Side-chain replacements in a nanobody against a Rap1a domain protein

The target is a Rap1a immunity protein domain-containing protein from Methylobacteriaceae, and the sequence used here may be just one domain of it.

Target sequence: MMKPTAALLFLGLAVPAQAQVTKIVGIGASPCSRFNQDIGEAPAKERDYLAWAQGFMSGALIRAPEGVDGGLDLTPSSMPLNAQADFLRSFCTKRPDLDFMDAVHALYRHLRTLQTL

Starting nanobody (VHH): EVQLVESGGGLVQPGGSLRLSCAASRFDFDYYDMYWVRQAPGKGLEWVSEILWFGGTTKYPDSVKGRFTISRDNAKNTLYLQMNSLRPEDTAVYYCAARSPRRLFPSPDNFDYRGQGTLVTVSS

The site on the target is mostly helical. It offers aromatic side chains (F87, F91, Y108), a small nonpolar patch running from a helix into a loop (A60, A64, P65, V68), histidines (H105, H110) and several positive charges (K94, R95, R109, R112). Residues are numbered sequentially along each chain, not by an antibody scheme.

All structures and effects on binding here are computed, not measured, and may be mistaken. Each mutant is made from, and compared with, the best design so far, called the reference. The first reference is the starting nanobody, which has no reliable modelled position on the target.

Mutant 1. F54K replaces a CDR2 phenylalanine, whose contacts are undefined, with lysine. Predicted affinity decreases, and the replacement is dropped. The mutant cannot be placed reliably either, so a cost from losing the ring or adding a charge is only a guess.

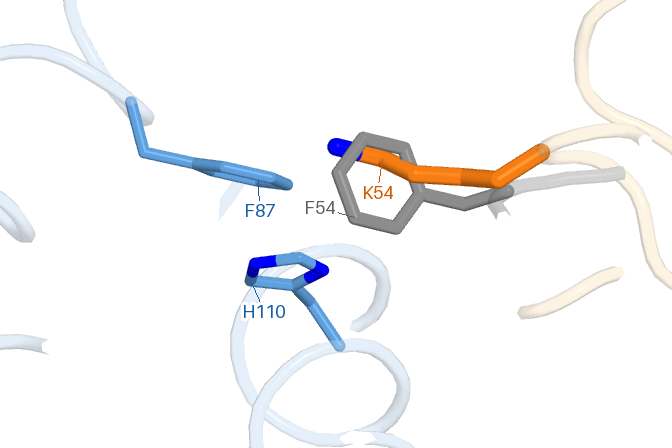
F54K near target F87 and H110, with the old binder laid onto the new pose, the old side chain in gray, the new one in orange and target residues in blue. In every panel, a dashed line is a polar contact in that particular model; some don't hold up in repeat predictions, and the text doesn't count them.

Mutant 2. L104A shortens a CDR3 leucine with no established partners to a methyl group. The mutant ranks worse. Its position remains uncertain, though the loss of nonpolar surface is a plausible cause.

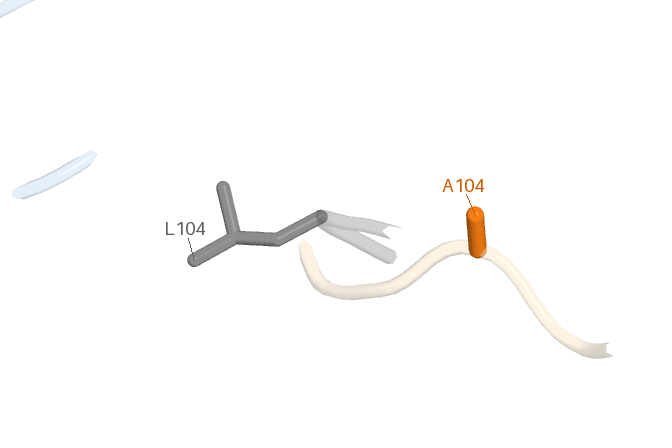
L104A, with the old binder laid onto the new pose and no target residue near enough to draw.

Mutant 3. R102W exchanges a CDR3 arginine, also without assignable contacts, for tryptophan. This is expected to reduce affinity. The large ring brings no dependable binding geometry, so there are no contacts to explain the result.

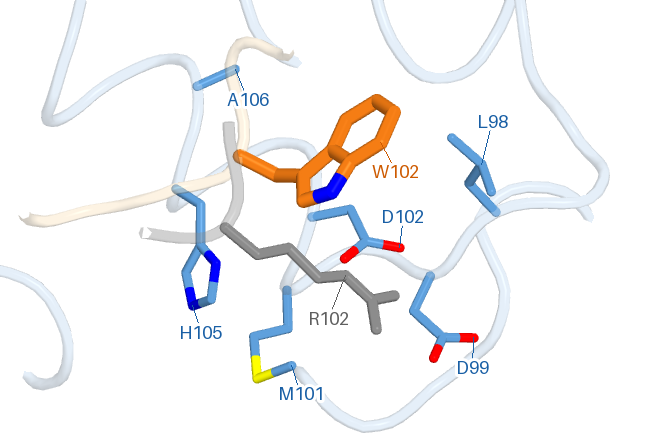
R102W among target L98, D99, M101, D102, H105 and A106.

Mutant 4. D30W puts tryptophan in place of a CDR1 aspartate whose partners are unknown. It ranks worse than the reference. The complex is still unresolved, which suggests that extra aromatic surface is not enough in itself.

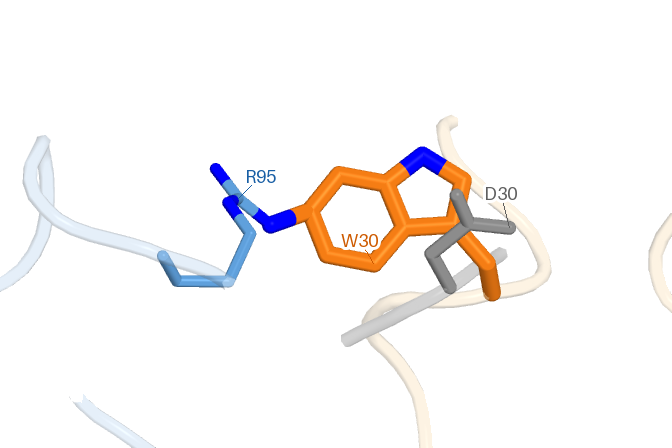
D30W beside target R95.

Mutant 5. D33Y turns another CDR1 aspartate with undefined contacts into tyrosine. Predicted affinity decreases. The negative charge may be useful against a site rich in arginine, but the model is too uncertain to show it.

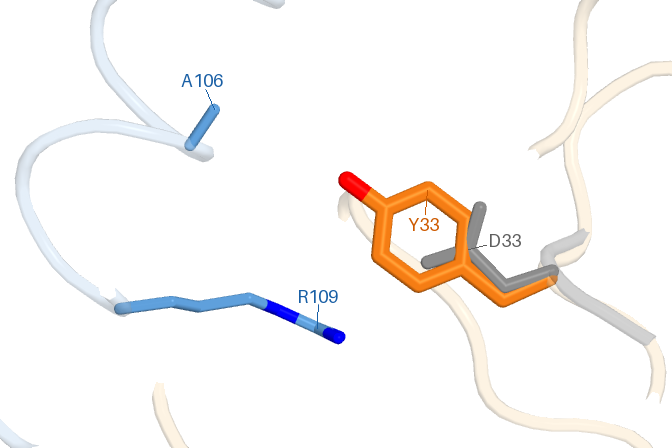
D33Y near target A106 and R109, with the old binder laid onto the new pose.

Mutant 6. P101T replaces a CDR3 proline, which has no known partner, with threonine. The mutant ranks worse, leaving the starting nanobody as the reference. No trustworthy contacts emerge; proline restricts the backbone and may help shape the loop.

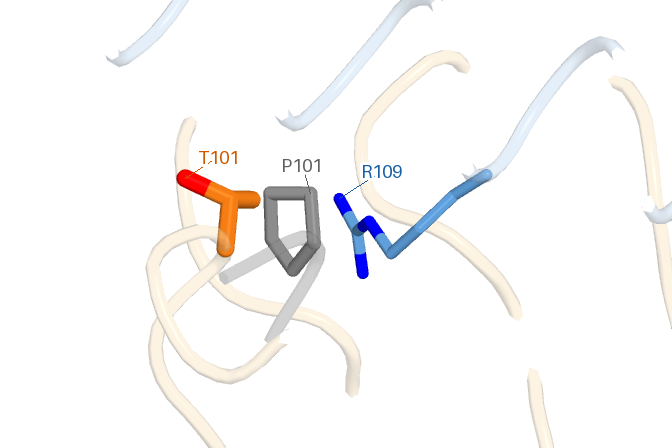
P101T beside target R109.

Mutant 7. F105Y adds a hydroxyl to a CDR3 phenylalanine whose contacts are undetermined. Predicted affinity increases, and this mutant becomes the reference. The nanobody now takes a well-defined position, with its Y105 lying against target A60, A64, P65 and V68 and hydrogen bonding to the backbone of A60. The ring probably suits this nonpolar patch, while the hydroxyl fixes its orientation.

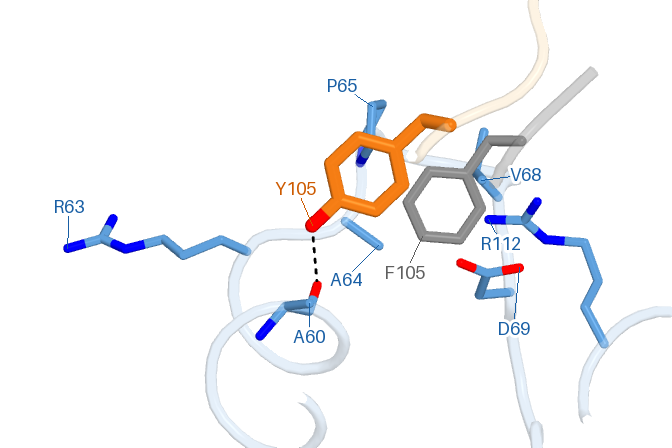
F105Y with target A60, R63, A64, P65, V68, D69 and R112.

Mutant 8. S100G removes the side chain of a CDR3 serine that has no lasting contact with the target. The replacement is expected to enhance affinity and is carried forward. Glycine has no consistent partner either, so contacts do not explain the gain. Its backbone freedom may let the loop settle more comfortably.

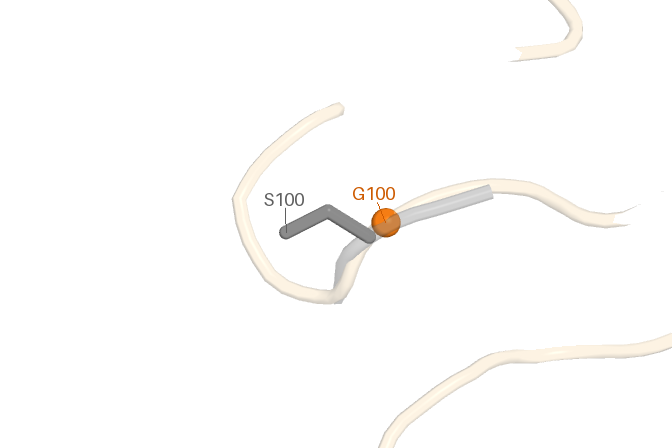
S100G, with no target residue near enough to draw.

Mutant 9. S107T adds a methyl group to another CDR3 serine without a regular target partner. Predicted affinity is essentially unchanged, and serine stays. Threonine also forms no stable contact, which probably makes the small difference unimportant.

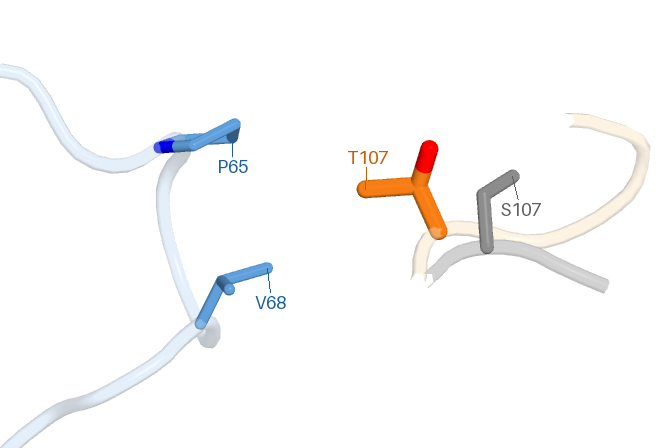
S107T near target P65 and V68.

Mutant 10. K59S in CDR2 is combined with L104Y in CDR3. The lysine has no persistent contact, while the leucine rests against target H105 and Y108 and hydrogen bonds through its backbone to target R112. Predicted affinity decreases sharply, and neither replacement is kept. The nanobody loses its defined position. Tyrosine may be too bulky for the leucine's place, but its effect cannot be separated from that of K59S.

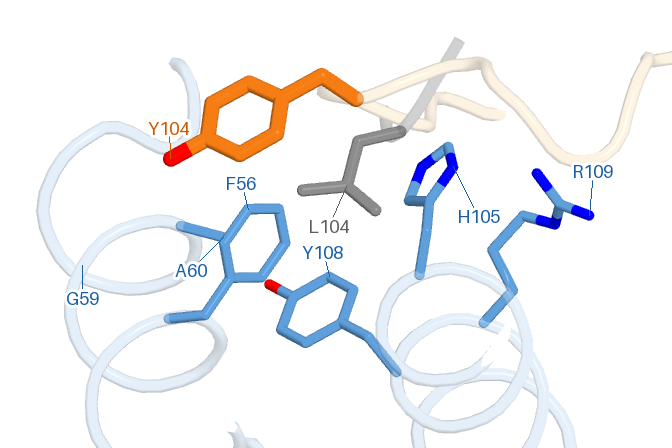
L104Y with target F56, G59, A60, H105, Y108 and R109.

Mutant 11. Y105M substitutes methionine for the tyrosine that covers the target's nonpolar patch and bonds to the backbone of its A60. The mutant ranks far worse. It can no longer be placed with confidence, probably because a flexible chain supplies neither the flat ring nor the anchoring hydroxyl.

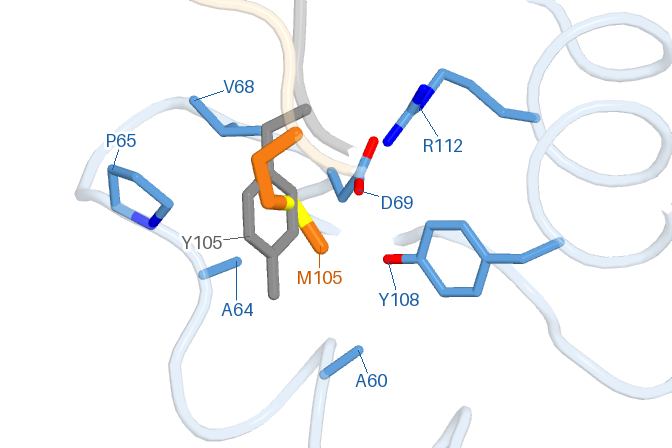
Y105M with target A60, A64, P65, V68, D69, Y108 and R112.

Mutant 12. F54L puts leucine in place of the CDR2 phenylalanine, which in the reference nestles against target F87, S90, F91 and K94. This is expected to reduce affinity, so phenylalanine stays. The binding geometry becomes uncertain. Since lysine also ranks worse here, the position seems to favor an aromatic ring next to the target's own rings, beyond simple hydrophobicity.

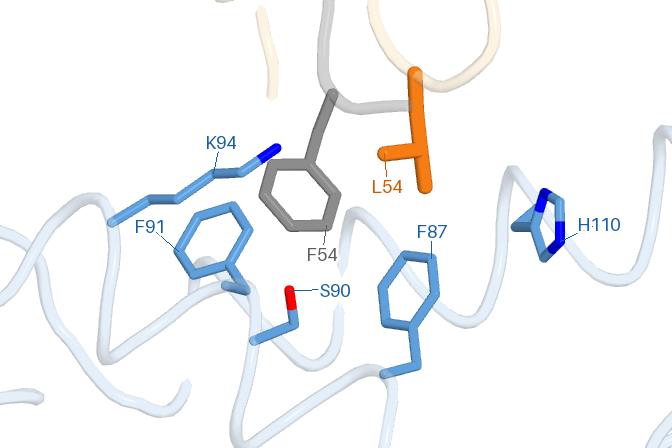
F54L with target F87, S90, F91, K94 and H110.

Mutant 13. G55S gives a small polar side chain to a CDR2 glycine that has no sustained target contact. The mutant ranks better and becomes the reference. The serine touches target H110 and hydrogen bonds to it, and binder R103 gains a backbone hydrogen bond to target R109. The likely benefit is an added polar link that takes up little room.

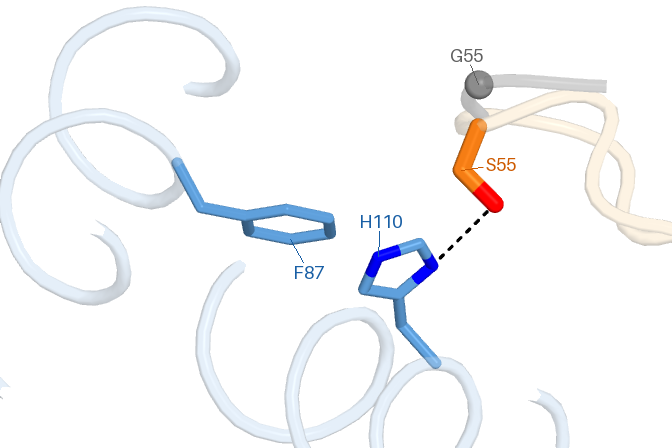
G55S near target F87 and H110.

Mutant 14. W53M replaces the CDR2 tryptophan that leans on target F91 with methionine. Predicted affinity holds about level, and the reference is retained. Methionine still reaches F91, suggesting that a flexible nonpolar chain can serve here. Binder D28 gains a salt bridge with target R95 and binder Y31 a hydrogen bond to target D102, while binder R103 loses its bond to target R109. These changes may offset one another.

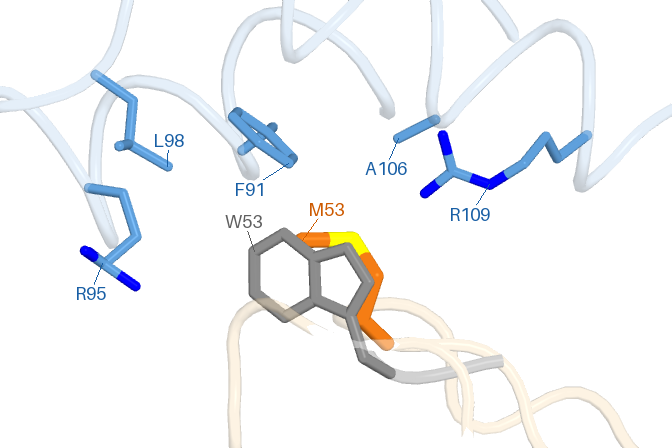
W53M with target F91, R95, L98, A106 and R109.

Mutant 15. S55G and Y105V together remove the serine that bonds to target H110 and the tyrosine that bonds to target A60. A large decrease in predicted affinity follows, and both replacements are discarded. No reliable arrangement of the complex remains. The earlier single replacements at these positions suggest that both contribute, with valine probably too short to stand in for tyrosine.

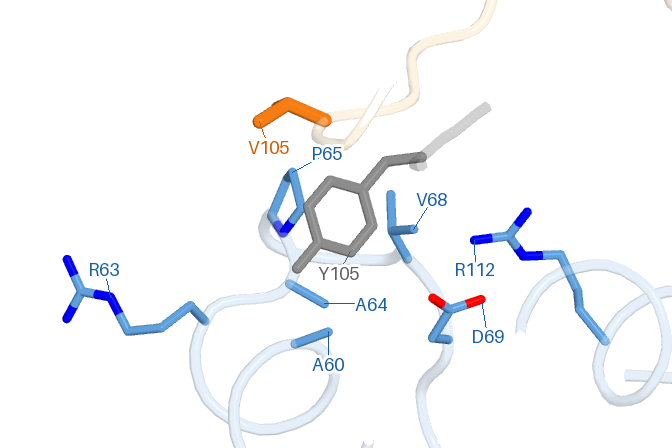
Y105V laid onto the earlier design's pose, with target A60, R63, A64, P65, V68, D69 and R112.

Mutant 16. P101Y and L104W enlarge two CDR3 residues: the proline grazes target H105, and the leucine sits against target H105 and Y108. The pair ranks far worse and is dropped. The tyrosine meets target L98 and D102 and makes a backbone hydrogen bond to target H105, while the tryptophan keeps the leucine's contacts and adds target F56 and A60. Binder R103 also gains a backbone bond to target H105, and binder R102 loses touch with target M101. These mostly added contacts do not explain the loss, which may reflect crowding or loop strain from either replacement.

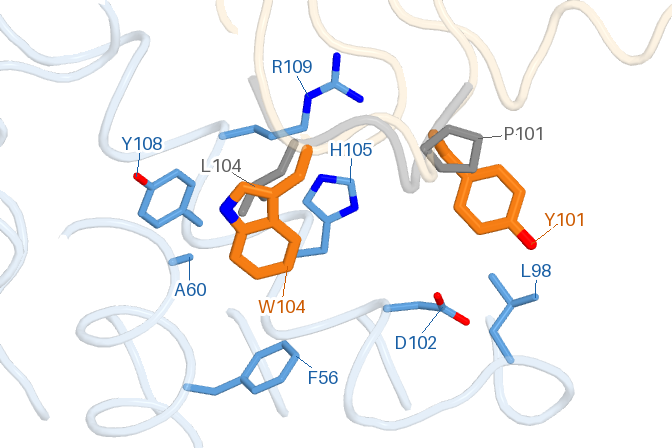
L104W and P101Y with target F56, A60, L98, D102, H105, Y108 and R109.

Mutant 17. T58S takes a methyl group from a CDR2 threonine that only brushes target T113. The mutant ranks about the same, and threonine is kept. Serine makes the same marginal contact, so the methyl appears to matter little. The backbone bond from binder R103 to target R109 disappears without an evident cost.

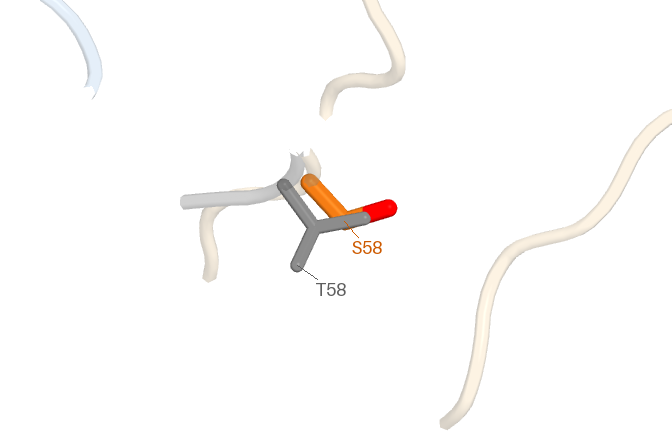
T58S, with no target residue near enough to draw.

Mutant 18. Y31D in CDR1 is paired with P106A in CDR3. The tyrosine lies against target L98, and the proline against target V68 and R112. Predicted affinity increases greatly, and both replacements are kept. The aspartate forms a salt bridge with target R95, while the alanine only skims the proline's former partners. The charge pair may be worth more than the lost packing, and alanine may relax the loop beside binder Y105, but neither replacement is tested alone.

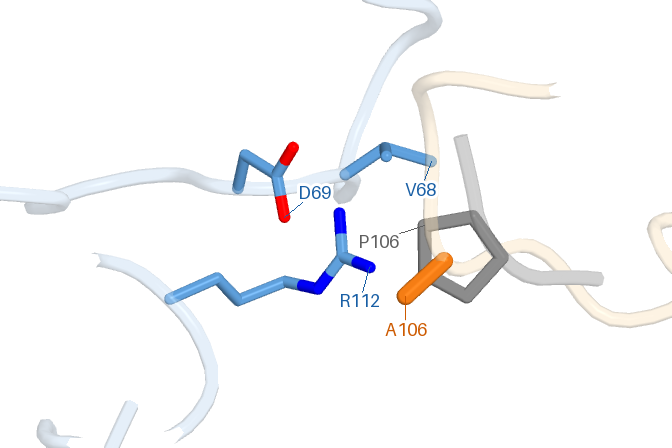
P106A with target V68, D69 and R112.

The best design overall is mutant 18, which carries Y31D, G55S, S100G, F105Y and P106A. It ranks far better than the starting nanobody, and its interface is modelled with confidence.

Final nanobody: EVQLVESGGGLVQPGGSLRLSCAASRFDFDDYDMYWVRQAPGKGLEWVSEILWFSGTTKYPDSVKGRFTISRDNAKNTLYLQMNSLRPEDTAVYYCAARGPRRLYASPDNFDYRGQGTLVTVSS

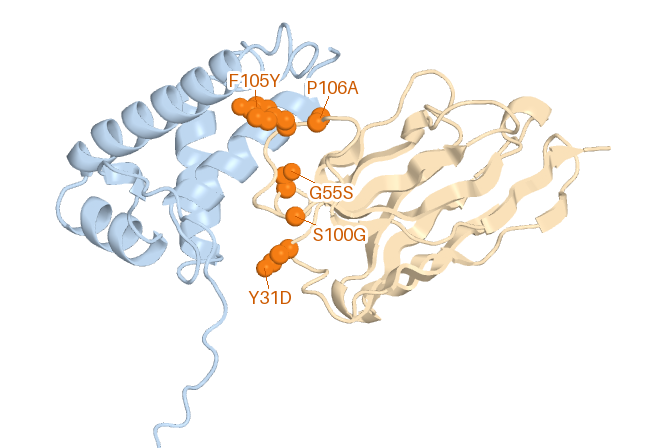
The whole final complex, with the target in pale blue, the binder in pale orange and the side chains that differ from the start as orange spheres.

In CDR3, the predictions favor tyrosine at binder position 105, with its ring on target A60, A64, P65 and V68 and its hydroxyl bonded to the target backbone. Beside it they favor a medium-sized leucine at 104, against target H105 and Y108. The backbones of binder R103 and L104 bond to target R109 and R112, respectively. Glycine at binder position 100 seems to help indirectly, while alanine at 106 is supported only together with Y31D.

In CDR2, they favor an aromatic F54 against target F87, F91 and K94, a sizeable nonpolar residue at 53 on target F91, and a small hydrogen-bonding serine at 55 for target H110. Binder E50, L52, T57 and K59 extend this face across target H110, T113 and Q115, although their separate contributions are untested. In CDR1, acidic side chains match the target's arginines, with binder D31 pairing with target R95 and binder D33 with target R109. Binder R99 also lies against that same R109, a meeting of like charges whose cost is unknown.

The predictions argue against giving up the binder's tyrosine at 105, ring at 54 or aspartate at 33, and against tryptophan at 30 or 102. Every mutant that alters binder P101 or L104 also ranks worse, even when it touches more of the target. What they favor at this site is well-fitted rings, small hydrogen-bonding groups and complementary charge over added bulk.